# Fitting a minibinder to a DUF2325 protein

A surface that mixes nonpolar side chains, exposed backbone and charged groups poses a chemical problem: a binder must cover the greasy parts while finding partners for any polar atoms it takes away from water. This site on a DUF2325 domain-containing protein from Campylobacterota sets that problem for a helical minibinder of 73 residues. All structures and binding effects described here are computed, not measured.

Target sequence: MSVLVIGGDNINPIKSVLNSLGVEDILHWDARNKNSVTKKKLPDNLSCVLLLTNFLNHNAMYKFKNEAKKKNIPFVCATRNENSVLCAFCEKFGLDKDCPRKVF

Starting binder: SAMEEYYSDRTLEVVMDVVDEVIESGEKLTLDEGAEKVFKLVKKRKKDEKYRKLAKRLIREFLEGIGWEKINN

A model of the two together, with the target as the first chain:
Amino acid sequence: MSVLVIGGDNINPIKSVLNSLGVEDILHWDARNKNSVTKKKLPDNLSCVLLLTNFLNHNAMYKFKNEAKKKNIPFVCATRNENSVLCAFCEKFGLDKDCPRKVF
Amino acid sequence: SAMEEYYSDRTLEVVMDVVDEVIESGEKLTLDEGAEKVFKLVKKRKKDEKYRKLAKRLIREFLEGIGWEKINN
Repeated sequence: MSVLVIGGDNINPIKSVLNSLGVEDILHWDARNKNSVTKKKLPDNLSCVLLLTNFLNHNAMYKFKNEAKKKNIPFVCATRNENSVLCAFCEKFGLDKDCPRKVF
Repeated sequence: SAMEEYYSDRTLEVVMDVVDEVIESGEKLTLDEGAEKVFKLVKKRKKDEKYRKLAKRLIREFLEGIGWEKINN
């Protein structure tokens, strides 16, 4: 399972949860240069695109959402947080796991 | 303040899905009309308590940020 993570300066906080979800290949595009990242085109053979919402502006998020839709790539939003990623994937892919977001 | 500008990440996904649905319907809406429509549809689609803090103002800001008037014209 290959996932492209867009946003953040690093994804160390969420690597463990992505691995536990069966993600073997993790590609990461940081968002330090917002103009540069929005010019990139999504690879064709991704299993999922994960946007880290607290690192991207709305225009970039919507642009990548639409590109993923056009390529039939599943699209997920989360923050750079293990619980956020776990809950987002469980809801998107119908996984039967306890989501800790209810305790917020 | 990041929490005030940031909906839950799941709310944002629902907002973007609803925005697509409204655009695909062909309905020609002003920014304010679009924000009202999207707000109502998101609330109707998700009645969970975690969505009840959704603010129409934040949806309006999202629509502005993506260029609603160019997209919906």

At the start, binder helix 1 runs across the target strand around C77, while helix 3 lies against target H58 and Y62. Each variant is made from, and compared with, the working design, meaning the best so far. Mutations always refer to the binder and carry forward only where stated.

## The target strand and the H58–Y62 patch

What does E13K/F62Y do?

Result: Predicted affinity is lower. Binder E13 hydrogen-bonds to the backbone of target C77, and binder F62 rests against target H58 and Y62. The variant cannot be placed reliably. Lysine may fail to replace glutamate as a hydrogen-bond acceptor, but the two mutations are not separated here.

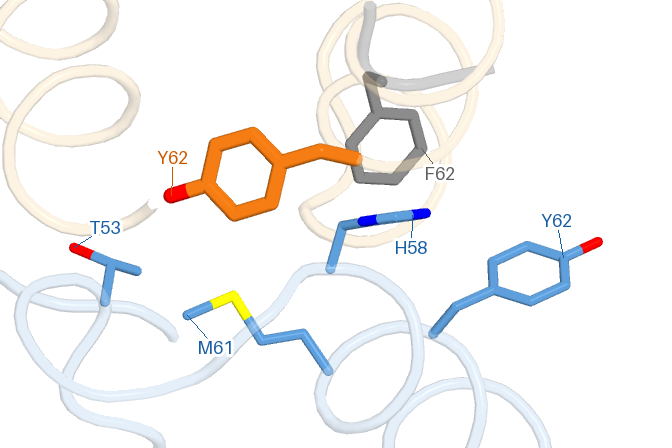
F62Y is shown with the old side chain in gray, the new one in orange, and target T53, H58, M61 and Y62 in blue. The close-ups each come from a single predicted structure, whose polar contacts are dashed; the text counts only contacts that most of the models share.

How does the charge reversal E61K fare?

Result: It gives a large predicted gain and enters the working design. Either side chain only grazes target H58, so local contacts do not explain the gain. The binder shifts, however, and the start of helix 1 engages: binder A2 makes a backbone hydrogen bond to target R101, while binder M3 and E5 meet target F104 and T79, respectively.

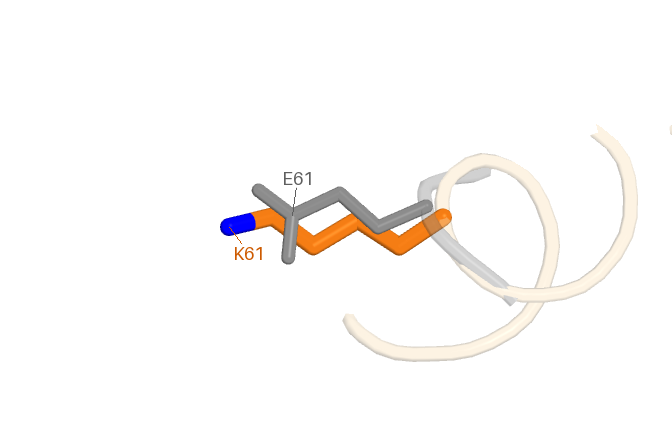
E61K is shown with no target residue near enough to draw.

What follows from enlarging a ring with F62W?

Result: The variant ranks far worse. Binder F62 lies against target H58 and Y62, whereas tryptophan yields no dependable model of the complex. Its double ring may be too bulky for this patch.

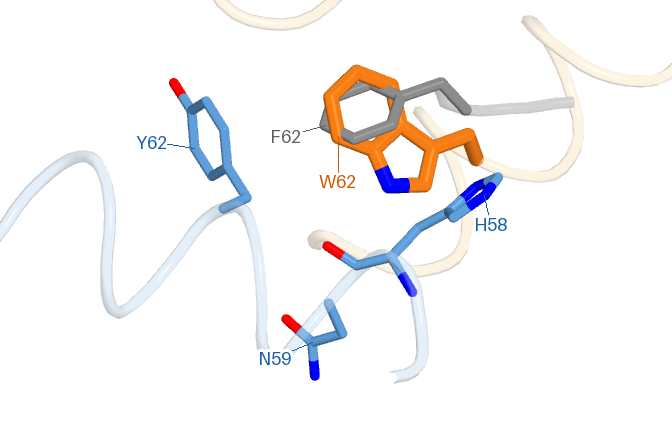
F62W appears beside target H58, N59 and Y62.

How does the isomer swap I66L compare?

Result: It is strongly disfavored by the calculation. Binder I66 touches the same two target rings, and with leucine the binder's placement becomes uncertain. Since size and greasiness hardly change, the position of the side-chain branch probably matters.

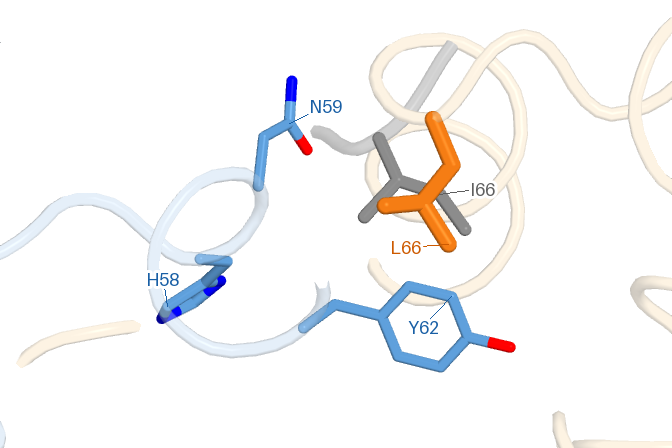
I66L is drawn with target H58, N59 and Y62.

What does the same swap do in helix 1, as I23L?

Result: Predicted affinity is much lower. Binder I23 sits against target Y62, which leucine only brushes. At the helix's other end, binder A2, M3 and Y6 lose contacts with target R101 or F104, suggesting that a local change of shape alters how the whole helix sits.

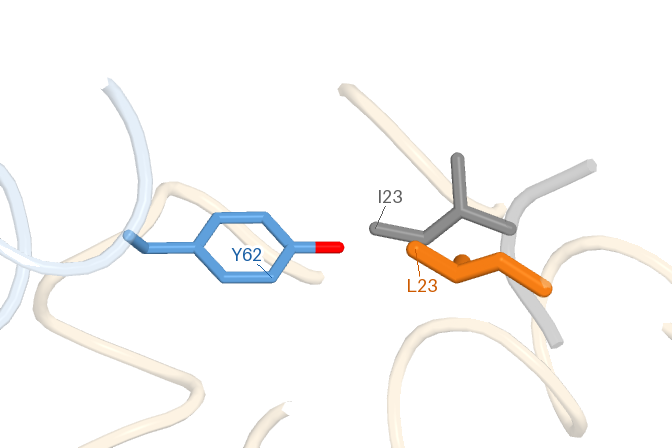
I23L is shown next to target Y62.

## Along helix 1, from target R101 to K65

What is the effect of R10K/D17A?

Result: The pair brings a large predicted loss. Binder R10 hydrogen-bonds to the target C77 backbone and touches target A88, while binder D17 forms a salt bridge with target K65. No trustworthy arrangement emerges for the variant. Lysine lacks arginine's broad array of hydrogen-bond donors and alanine has no charge, so either mutation could be responsible.

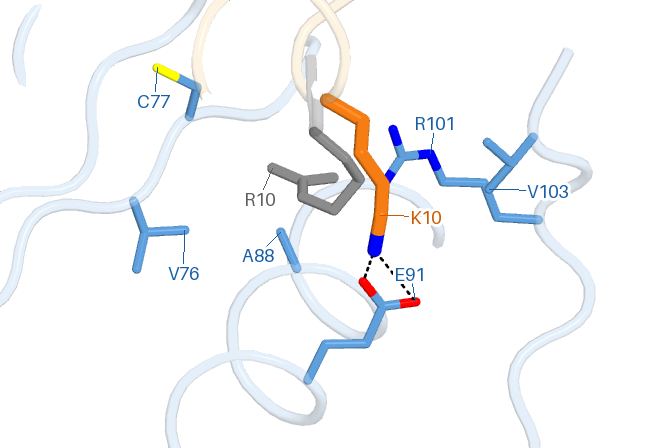
R10K is shown among target V76, C77, A88, E91, R101 and V103.

What happens when Y6F/F62Y removes one hydroxyl and adds another?

Result: This is a much poorer predicted binder. Binder Y6 hydrogen-bonds to target E91 and lies against target C87 and R101; phenylalanine there keeps no stable contact. The new binder Y62 retains target H58 but not target Y62. The Y6 hydroxyl may hold its ring in place, although this pair does not isolate it.

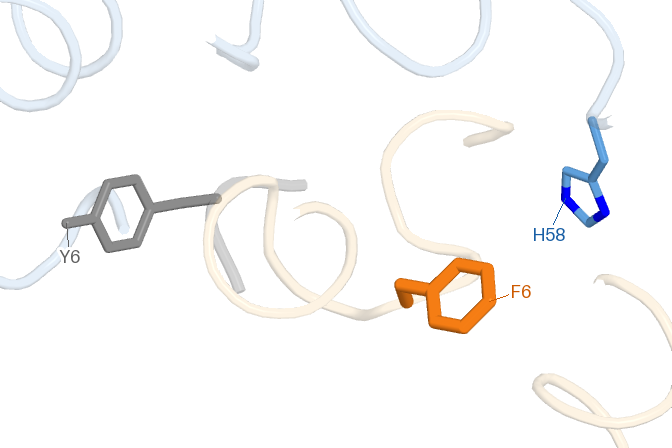
Y6F is shown with target H58, the old binder overlaid on the new pose.

How does A2G, near the binder's tip, rank?

Result: It ranks far worse. The backbone hydrogen bond from binder A2 to target R101 disappears, along with nearby contacts to target F104, T79 and C87, though others form farther along the helix. Glycine has the same backbone bonding groups, so a plausible cause is its flexibility, which can fray a helix.

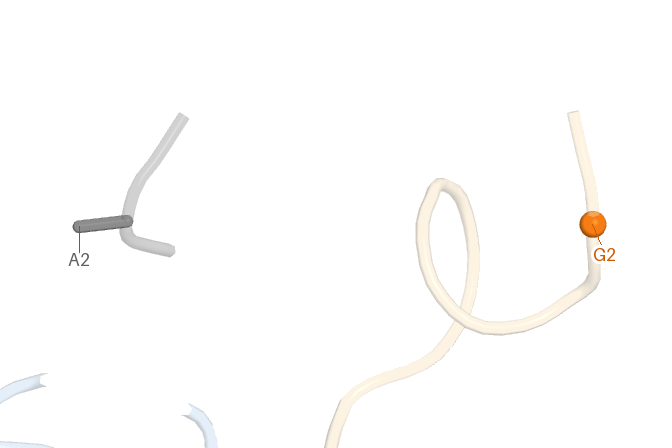
A2G is shown with the old binder overlaid on the new pose and no target residue within drawing range.

What does the combination A2G/I23L give?

Result: Predicted affinity is again much lower. Binder L23 does reach target Y62 this time, but binder G2 has no lasting contact and binder M3 loses target F104. Each mutation is strongly disfavored alone, and neither rescues the other.

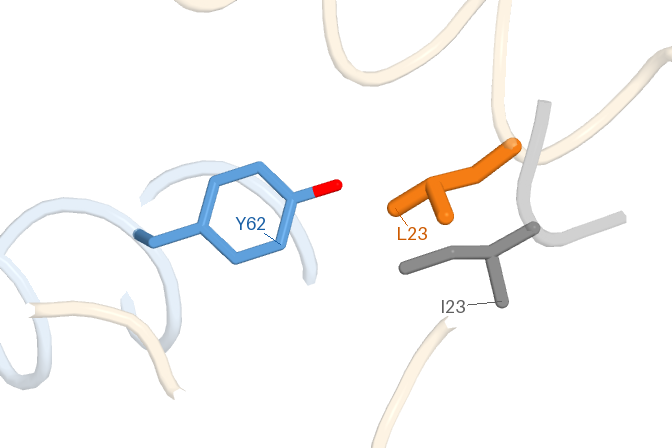
I23L in the double variant is drawn with target Y62.

What comes of the polar mutation M16Q?

Result: The calculation strongly disfavors it. Binder M16 nestles among target M61, Y62, K65 and F75, while the glutamine variant has no reliable bound position. An amide probably gives up water here without finding suitable hydrogen-bond partners.

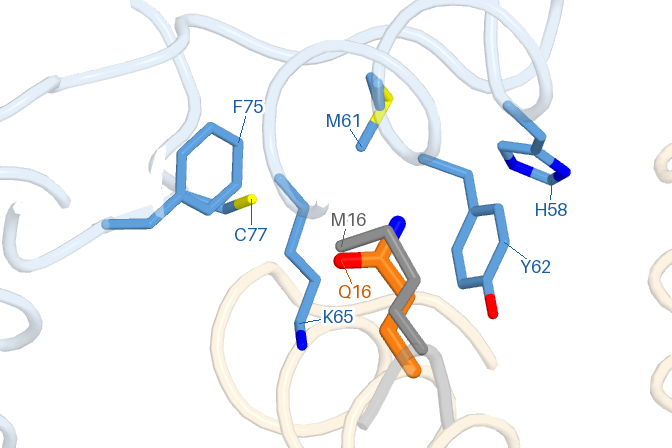
M16Q is surrounded by target H58, M61, Y62, K65, F75 and C77.

## The loops at target T53 and T79

How does E5D/K61E, which shortens one acid and restores another, compare?

Result: Predicted affinity is higher, and both mutations are kept, undoing E61K. Binder D5 touches target T79 as glutamate does, and binder E61 goes from lysine's glancing contact to a backbone hydrogen bond with target H58. Binder Y6 trades target R101 for F104, and binder M16 gains a backbone hydrogen bond to target K65. Neither mutation can take sole credit, but a positive charge at binder position 61 is evidently not required.

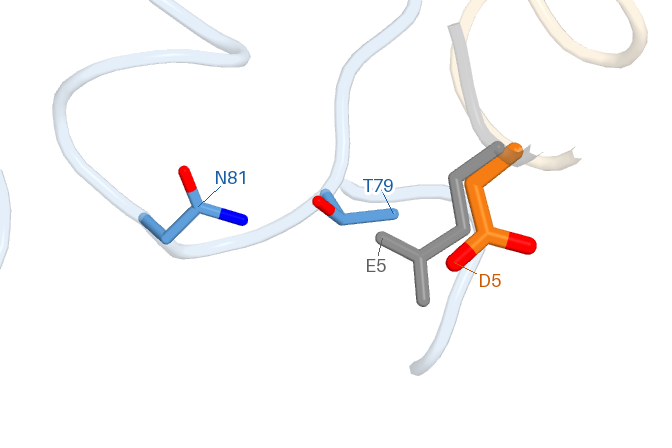
E5D is shown near target T79 and N81.

What happens when D9F replaces an acid with a ring?

Result: A large predicted loss follows. Binder D9 hydrogen-bonds to target T53 and touches target C77 and A78. Phenylalanine contacts target T53, A78 and T79 but cannot make that bond, and binder R10 loses its hold on target C77 and A88. The spot appears to suit a small polar group.

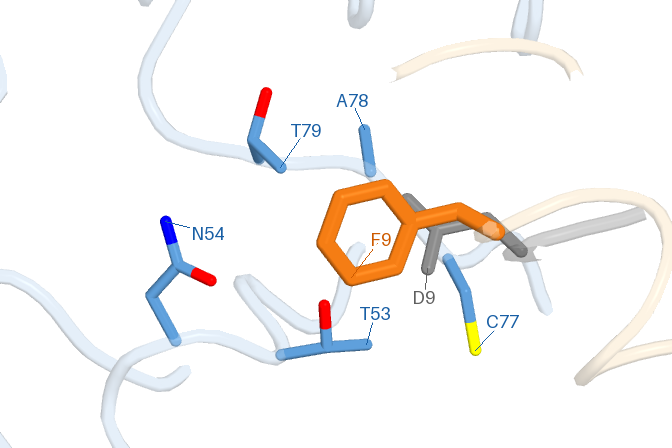
D9F is drawn with target T53, N54, C77, A78 and T79.

## Helix 3 against the target's rings

What does F62Y do on its own?

Result: It is favored by the calculation and joins the working design. Tyrosine keeps phenylalanine's contacts with target H58 and Y62, so nothing local clearly explains the gain. Farther away, binder A2 reaches target F104 and binder Y6 hydrogen-bonds to the target C87 backbone, while binder M16 and V19 leave target Y62. The earlier variants containing F62Y each have a second mutation and a different background, which shows why a pair is a weak test of one member.

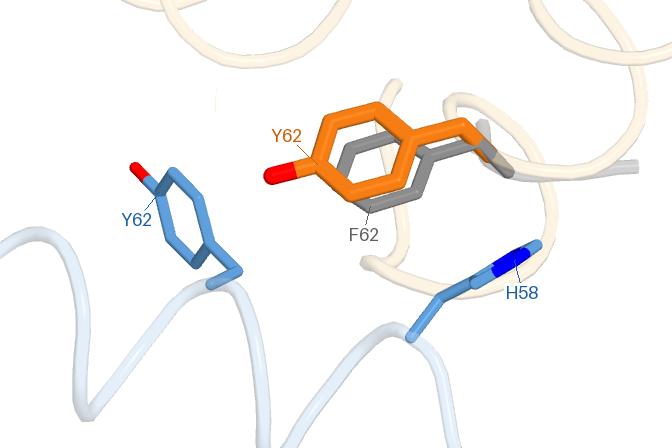
Binder mutation F62Y faces target H58 and Y62.

How does the smaller side chain of Y62T fare?

Result: The variant is a far poorer predicted binder. Threonine hydrogen-bonds to target H58 but gives up packing against both target rings, and binder Y6 loses its bond to target C87. A hydroxyl apparently cannot stand in for the aromatic surface.

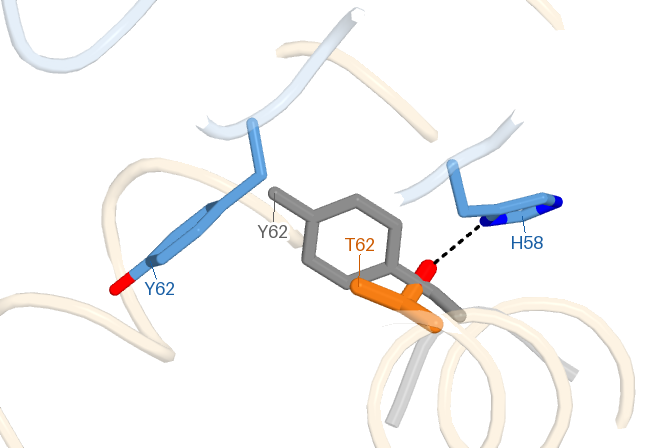
Binder mutation Y62T is shown with target H58 and Y62.

## The central contacts and their rim

What is the outcome of M16L/I71Y?

Result: Predicted affinity is much lower. Leucine keeps methionine's contacts with target K65 and F75 but misses target M61. In helix 4, binder position 71 touches target Y62 with either side chain. Methionine's longer, flexible reach may matter, though a cost from the tyrosine cannot be excluded.

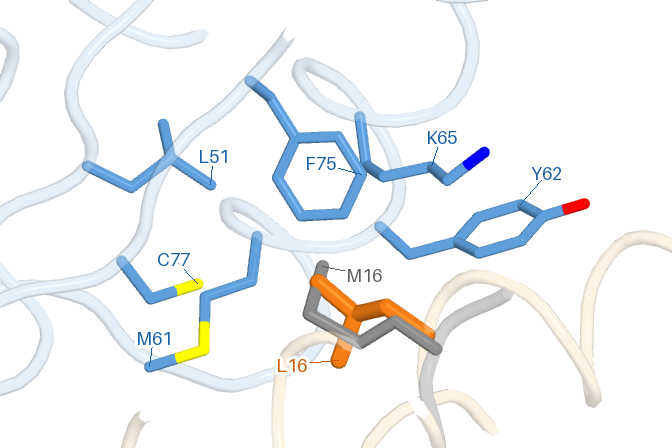
M16L sits among target L51, M61, Y62, K65, F75 and C77.

Where does D9A/I23L rank?

Result: It ranks worse. Alanine retains only target A78, giving up the hydrogen bonds from binder D9 to target T53 and the T79 backbone. Binder L23, like isoleucine, touches target Y62. The missing bonds are a plausible cost, but I23L is also disfavored alone in an earlier background, so the cause remains unresolved.

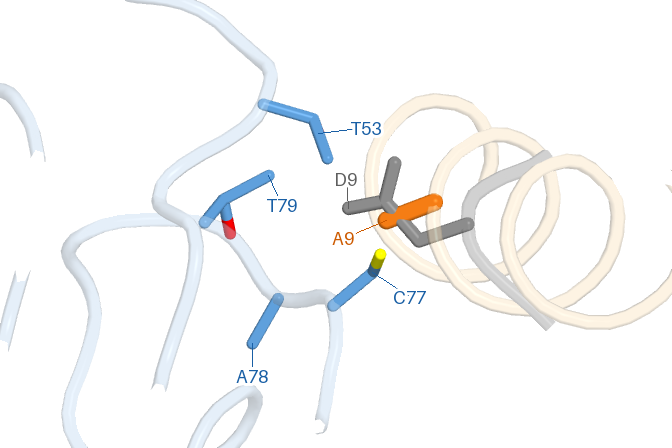
D9A is shown with target T53, C77, A78 and T79.

## The interface as a whole

The best design overall differs from the start by E5D/F62Y and is a far better predicted binder.

Final binder: SAMEDYYSDRTLEVVMDVVDEVIESGEKLTLDEGAEKVFKLVKKRKKDEKYRKLAKRLIREYLEGIGWEKINN

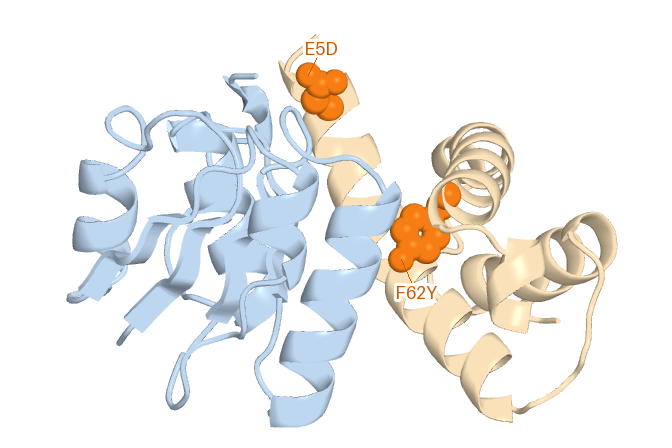
The final complex shows the target in pale blue and the binder in pale orange, with side chains that differ from the start as orange spheres.

The predictions favor a long helix whose chemistry changes along with the target surface. Near its start, they favor alanine over glycine at binder position 2, and the best design sets binder D5 against target T79 and binder Y6 against target C87 and E91. Next come hydrogen-bonding side chains: a compact binder D9 for target T53 and T79, and binder R10 and E13 for the target C77 backbone. Binder M16 supplies flexible nonpolar packing, while binder D17, D20 and E24 offer acids to target K65 and K69. Support for D5, Y6, R10, E13 and D17 comes only from contacts and paired mutations, and for D20 and E24 from contacts alone.

Around target H58 and Y62, the predictions favor a single aromatic ring at binder position 62, preferably tyrosine in the final background, with isoleucine at binder positions 23 and 66. The binder choices they argue against are leucine at those two positions, tryptophan or threonine at 62, glutamine at 16, a bulky ring at 9 and glycine at 2.